The surface in question is a patch of helix, strand and loop on YodB, a bacterial helix-turn-helix transcriptional regulator. The binder covering it is a nanobody. Every structure and binding verdict here comes from computation rather than experiment.

The target: MARREQLADNTHEPLAKLLRILSSPWTMLLLHRLHVEGPKRFGELKRRLGAISTKTLTERLRMLEGEGWLTRHYEPTVPPQVTYAITERVLELDGVMQELDRIAERWYGQDRK

The starting nanobody: QVQLVESGGGLVQPGGSLRLSCAASGFTISDYQMYWVRQAPGKGPEWLSHMSVKGNYIKYTDSVKGRFTISRDNAKNTLYLQMNSLKPDDTAVYYCVALGASPGGSSYWGQGTQVTVSS

Predicted structure:
């Protein structure tokens, strides 16, 4: 049986990788907007996130696409527009996001006053 | 060669039902994420429902949840939207949209079908 110190090495552990991605600033909110509201263009997503910088949003979108969590799609418009959509991986998080919504409402729902 | 064709729209009274169809040709719909989208005059597009490539995840926007049902028939290469308890606010052009699973993939849109809910 492997020793616990070897099992505690999380350099390549799947959960550690998942949590590093999710914990990047803005990432969970970005995914939540796309999950709940559907595909969005860059400017729409930036407006829905609020104070995110263009540089930060660009970096997050490139990282998430590289991980296979988002895809980019060209729309048949003039000029052509790029739309970001979630993939199957993000759909698997639906239950997690719903539970986070429920908990956030329970803990912070009174703060809206 | 690639085509999505919506049908089944029309005029219906409030409380009524319609079933929209979206027939695909030139590609296999089960290889794509499929959406229903509507656009009312003067409004931006509203993404109503999403079916994953595998069909095992289905999402609805709150405005239609409980009233609309997305489904597909892979043998007929056709996507459906069953719309019940229709309201005047549901009046719009309805589109089906296919988004490829690969990065940088194209989207395909149908021409749209008009749904009008009015007494």
């Amino acid at each position: 049986m492997a020793r616990r110190e070897q099992l505690a090495d999380n350099t390549h552990e799947p959960l550690a990788k998942l949590l590093r991605i999710l914990s990047s600033p803005w990432t969970m909110l970005l995914l939540h907007r796309l999950h709940v509201e559907g595909p969005k263009r860059f400017g729409e997503l930036k407006r829905r996130l609020g104070a995110i910088s263009t540089k930060t949003l660009t970096e997050r979108l490139r990282m998430l696409e590289g991980e296979g969590w988002l895809t980019r799609h060209y729309e048949p418009t003039v000029p052509p527009q790029v739309t970001y959509a979630i993939t199957e991986r993000v759909l698997e998080l639906d239950g997690v996001m719903q539970e986070l919504d429920r908990i956030a409402e329970r803990w912070y729902g009174q703060d809206r006053k | 060669q690639v085509q999505l064709v919506e049908s089944g729209g029309g005029l219906v009274q409030p409380g009524g039902s319609l079933r929209l169809s979206c027939a695909a040709s030139g590609f296999t719909i089960s290889d794509y994420q499929m959406y229903w989208v509507r656009q009312a005059p003067g409004k931006g597009p509203e993404w109503l429902s999403h079916m994953s490539v595998k069909g095992n995840y289905i999402k609805y926007t709150d405005s239609v949840k409980g009233r609309f049902t997305i489904s597909r028939d892979n043998a007929k290469n056709t996507l459906y939207l069953q719309m019940n308890s229709l309201k005047p606010d549901d009046t719009a052009v309805y589109y089906c949209v296919a988004l490829g699973a690969s990065p940088g993939g194209s989207s395909y849109w149908g021409q749209g079908t008009q749904v009008t809910v009015s007494s």

Numbering is sequential along each chain, not by an antibody scheme. Each step mutates the baseline, meaning the best binder so far, and is compared with it.

Q: The binder's Y57, in CDR2, rests on target L91, while S107, in CDR3, hydrogen-bonds to target E75 and the Y74 backbone. Is Y57S+S107T favourable or unfavourable for binding?

A: Unfavourable, by prediction, with no reliable pose. Losing the ring against leucine may matter, but either mutation could be responsible.

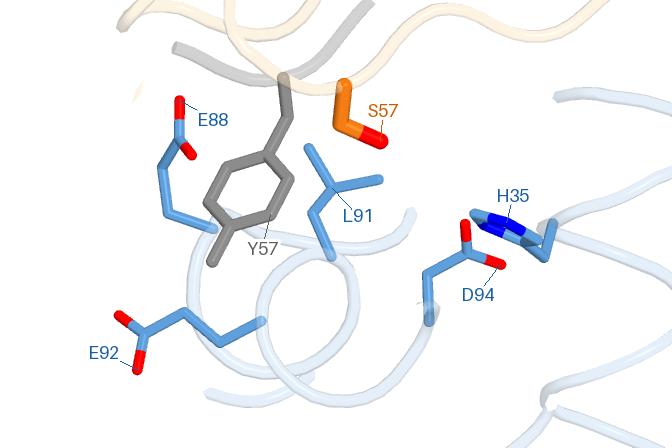
Y57S near target H35, L91 and D94, with the old side chain gray, the new one orange and target residues blue. Only one of the repeated predictions is pictured each time, with dashes for its possible hydrogen bonds; some don't hold up in repeat predictions, and the text doesn't count them.

Q: G100, in CDR3, grazes target T71 and H73. After G100Y, does the binder bind more or less avidly?

A: Less avidly, the prediction says. The tyrosine only brushes H73, and in the framework W47 loses target G38 while W109 settles against target E75. The ring seems to add bulk without finding a useful surface.

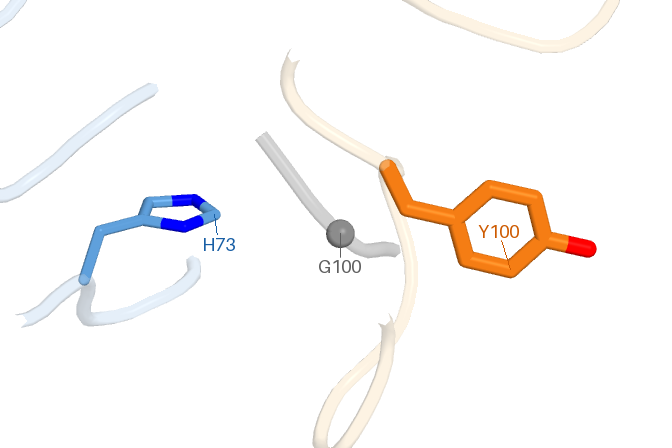
G100Y beside target H73.

Q: The binder's Y35, in CDR1, lies against the target's loop proline, P39. Is Y35N expected to enhance or reduce affinity?

A: It is expected to reduce it sharply, and no convincing complex forms. Proline rings stack well on aromatics, and a small amide probably cannot replace that flat face.

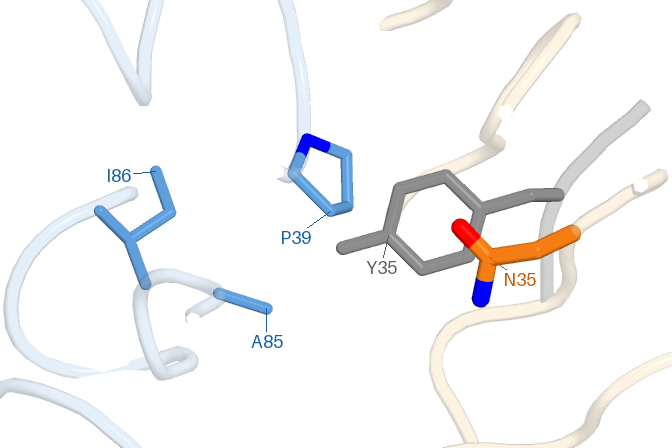
Y35N with target P39, A85 and I86.

Q: The backbone of K54, in CDR2, hydrogen-bonds to target E88, and L99, in CDR3, leans on target H73. Does K54R+L99G bind more tightly than the baseline?

A: No; predicted binding is far weaker, and the pose is uncertain. Glycine removes a hydrophobic side chain and loosens the loop, a plausible cause, though K54R may contribute.

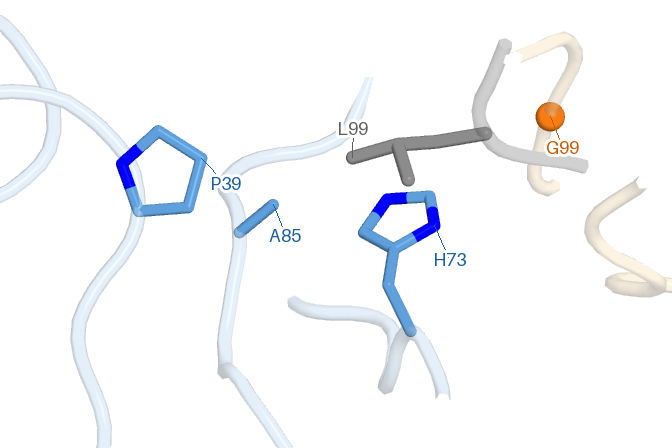
L99G with target P39, H73 and A85.

Q: Y35 covers target P39, and S107 bonds to target Y74 and E75. Does Y35F+S107G hurt binding?

A: No, modelled binding is essentially unchanged. Phenylalanine still covers P39, while G107 just skims target H73. Both hydroxyls look dispensable.

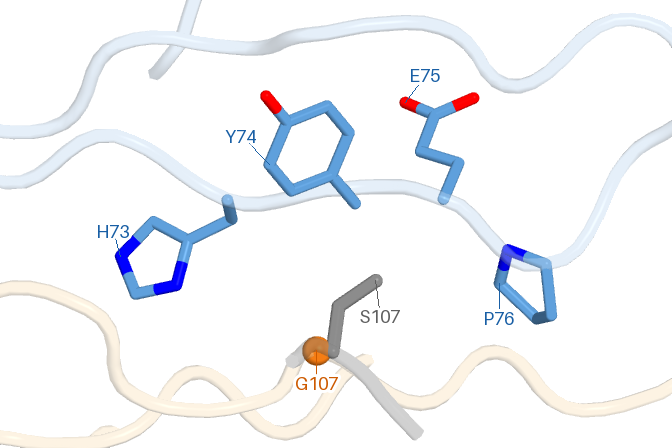
S107G alongside target H73, Y74, E75 and P76.

Q: Is Y57D, which replaces the ring resting on target L91, favourable or unfavourable?

A: Neither; it is predicted to be neutral. Aspartate hydrogen-bonds to target H35 but sits near the like charge of target D94. The binder's H50 and W47 lose target L91 and G38 respectively, while W109 gains target E75. Gains and losses may cancel.

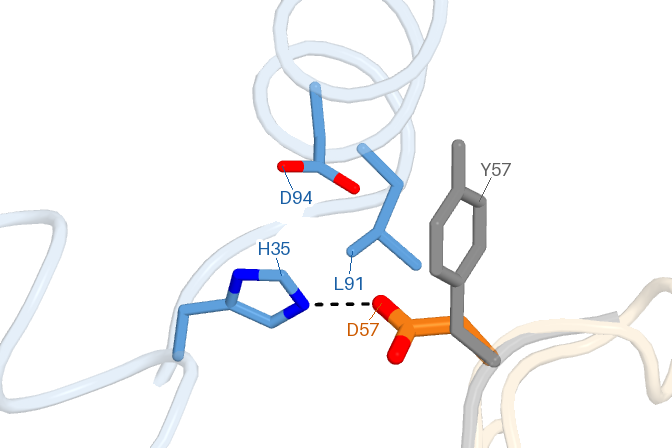
Y57D near target H35, L91 and D94, with the old binder laid onto the new pose.

Q: Y35 sits on target P39, and S102, in CDR3, grazes target T71. After Y35I+S102E, is binding more or less avid?

A: Much less avid in the model, which cannot place the binder with confidence. Branched isoleucine may be a poor substitute for a ring, or the added charge may be unwelcome; the pair cannot tell us which.

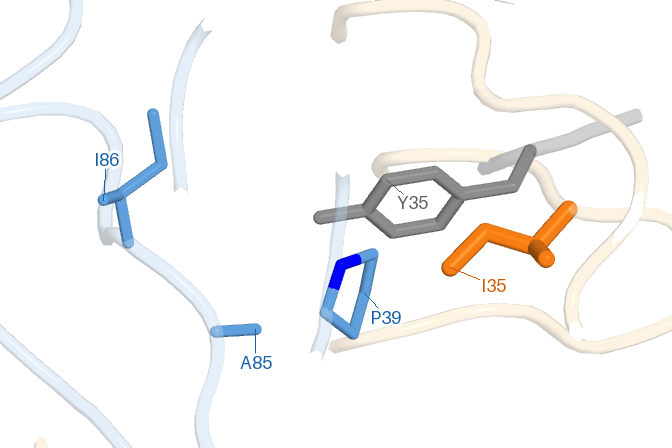
Y35I with target P39, A85 and I86.

Q: S52, in CDR2, lightly touches target E88 and L91, and L99 meets target H73. Is S52D+L99Y expected to enhance or reduce affinity?

A: It is expected to do neither. D52 lies against E88, while Y99 spreads over target P39, H73, E75 and A85 and hydrogen-bonds to E75. The binder's Y57 gains a bond to target E92, but V53 loses its backbone bond to E88. Placing one acid beside another may offset the tyrosine's broader contact.

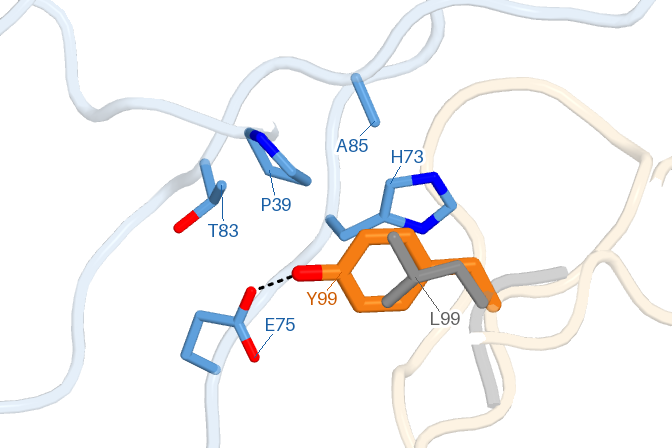
L99Y among target P39, H73, E75, T83 and A85.

Q: V53, in CDR2, hydrogen-bonds to target E88 through its backbone. Does V53S bind more tightly than the baseline?

A: Yes, it is predicted to, and it becomes the baseline. Serine keeps the backbone bond and adds one from its side chain, probably because a hydroxyl suits a carboxylate better than valine's methyl groups do. Elsewhere, the binder's Q33, P103 and W109 gain contact with target E88, G68 and E75 respectively.

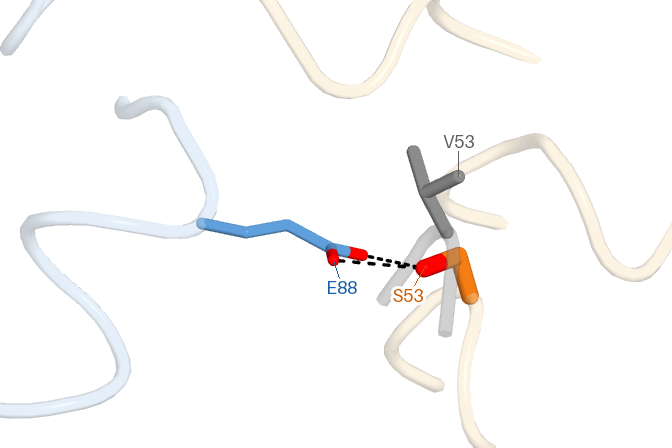
V53S beside target E88.

Q: Does Y35E, replacing the tyrosine over target P39, hurt binding?

A: Yes, predicted binding suffers badly, and no dependable pose emerges. Glutamate likely loses the ring stacking and puts a charge against a nonpolar surface.

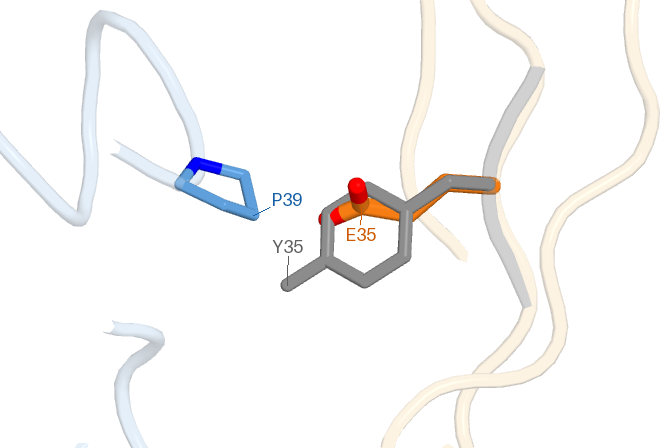
Y35E near target P39, with the variant laid onto the earlier design's pose.

Q: S102 makes only glancing contact with target T71. Is S102D favourable or unfavourable?

A: Strongly unfavourable, by prediction, leaving the binding mode unresolved. So light a contact does not explain this. With S102E also part of a much weaker variant, negative charge here may clash with the acidic target patch or disturb CDR3.

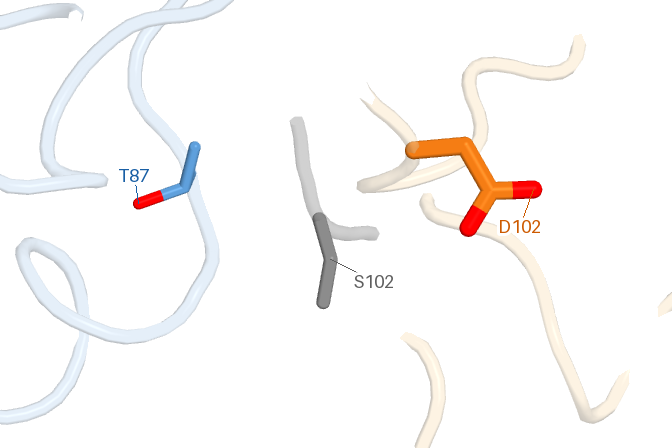
S102D near target T87, with the variant laid onto the earlier design's pose.

Q: In the current baseline, G100 has no lasting target contact. After G100A, is binding more or less avid?

A: More avid, the model suggests, so the alanine stays. It only grazes target H73, while the binder's W47 gains a hydrogen bond to the target's P39 backbone. A methyl group may steady the loop without demanding the room that tyrosine needs.

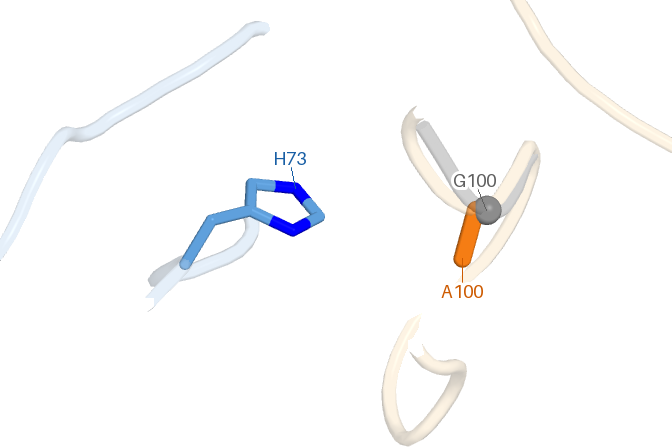
G100A beside target H73.

Q: N56, in CDR2, has no regular target partner. Y57 now lies against target H35, L91 and D94 and hydrogen-bonds to H35. Is N56D+Y57F expected to enhance or reduce affinity?

A: It is expected to enhance it, and both mutations carry forward. F57 keeps the same neighbours without the hydrogen bond, and D56 stays out of steady contact. These contacts explain neither the gain nor which mutation supplies it.

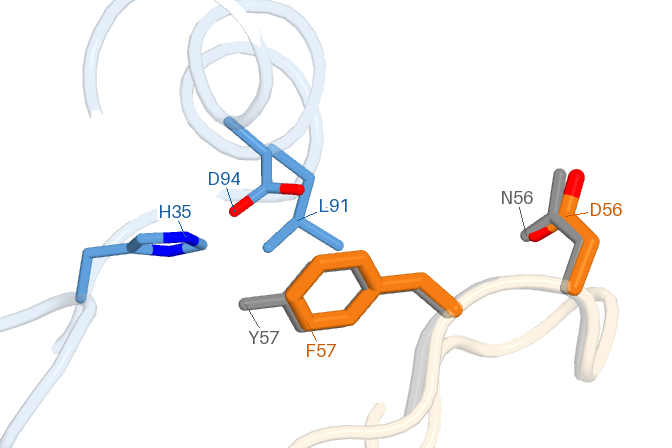
Y57F and N56D, shown with target H35, L91 and D94.

Q: S102 brushes target T71 and T87, and S107 now rests on target H73. Does S102T+S107G bind more tightly than the baseline?

A: No, computed binding is essentially unchanged. Threonine keeps the same faint contacts, and glycine only skims H73. Position 102 seems to tolerate a small, uncharged replacement.

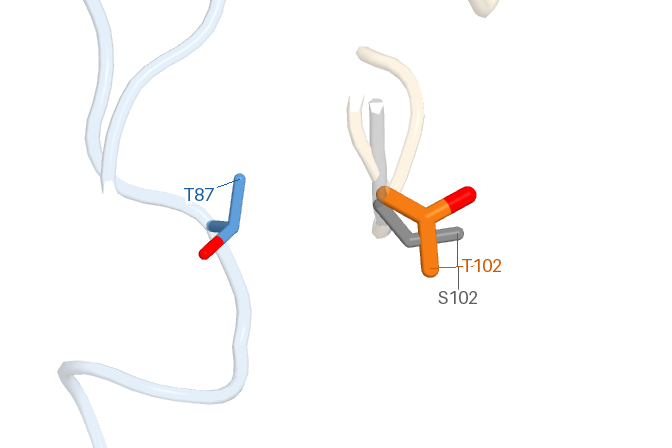
S102T near target T87.

Q: F57 covers target H35, L91 and D94, while P103, in CDR3, meets target G68, T71 and T87. Does F57Y+P103A hurt binding?

A: No, the prediction stays about level. Tyrosine keeps the packing and restores the bond to H35, while alanine retains only G68. Either both changes matter little or they offset each other.

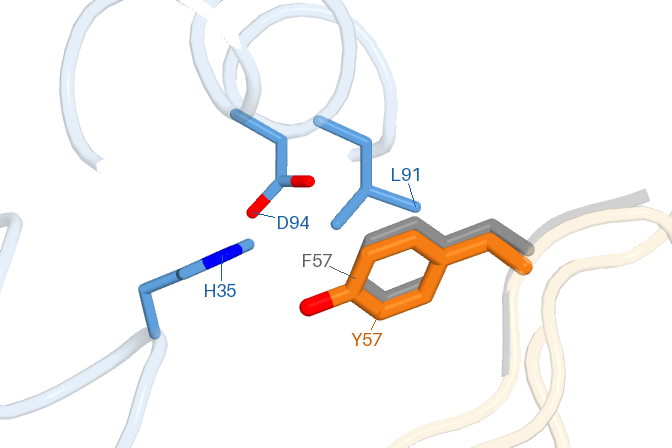
F57Y against target H35, L91 and D94.

Q: G105, in CDR3, currently lacks a stable target contact, and S107 rests on target H73. Is G105Q+S107G favourable or unfavourable?

A: Favourable, by prediction, and the pair joins the baseline. Both new residues merely brush H73. The binder's A100 settles onto target T71, while P103 leaves target T71 and T87. Moving the glycine along the loop may reshape CDR3. Earlier pairs containing S107G look neutral, but G105Q is never tested alone, so the credit stays with the combination.

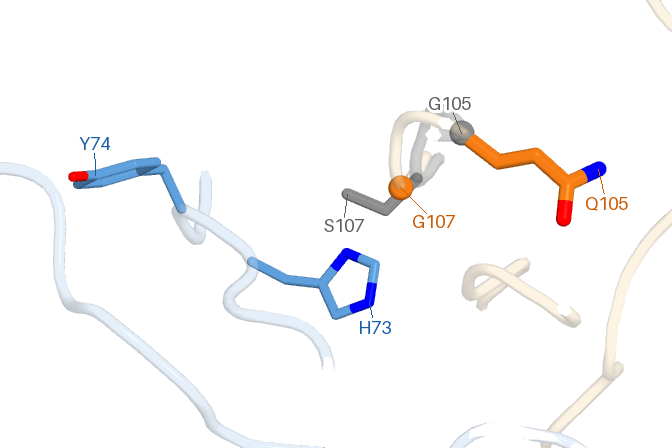
S107G and G105Q, shown with target H73 and Y74.

The best design overall carries V53S+N56D+Y57F+G100A+G105Q+S107G. It is predicted to bind far better than the starting nanobody, with a confidently modelled interface.

Its sequence: QVQLVESGGGLVQPGGSLRLSCAASGFTISDYQMYWVRQAPGKGPEWLSHMSSKGDFIKYTDSVKGRFTISRDNAKNTLYLQMNSLKPDDTAVYYCVALAASPGQSGYWGQGTQVTVSS

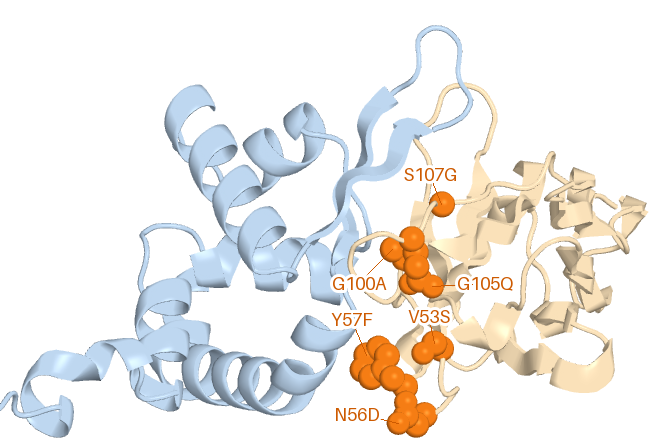
The whole final complex, with the target pale blue, the binder pale orange and side chains that differ from the start as orange spheres.

So what does YodB want? The predictions favour an aromatic ring at binder position 35, covering target P39 alongside the binder's W47 and L99. At target E88 they favour hydrogen-bond donors, supplied by the side chain of S53 and the backbones of S53 and A101, with Q33 bonding to the nearby target I86 backbone. The binder's F57, H50 and K59 cover the helical surface around target H35 and L91, though position 57 also accepts tyrosine and, in the starting design, aspartate.

Along the target's strand, the predictions favour a small alanine at binder position 100 against T71, a substantial side chain at 99 against H73, and the binder's W109 lying across H73 to P76. Position 102 looks best kept small and uncharged, and Q105 with G107 is favoured as a pair. The things to avoid are losing the ring at 35, a bulky ring at 100, an acid at 102 and, less certainly, glycine at 99.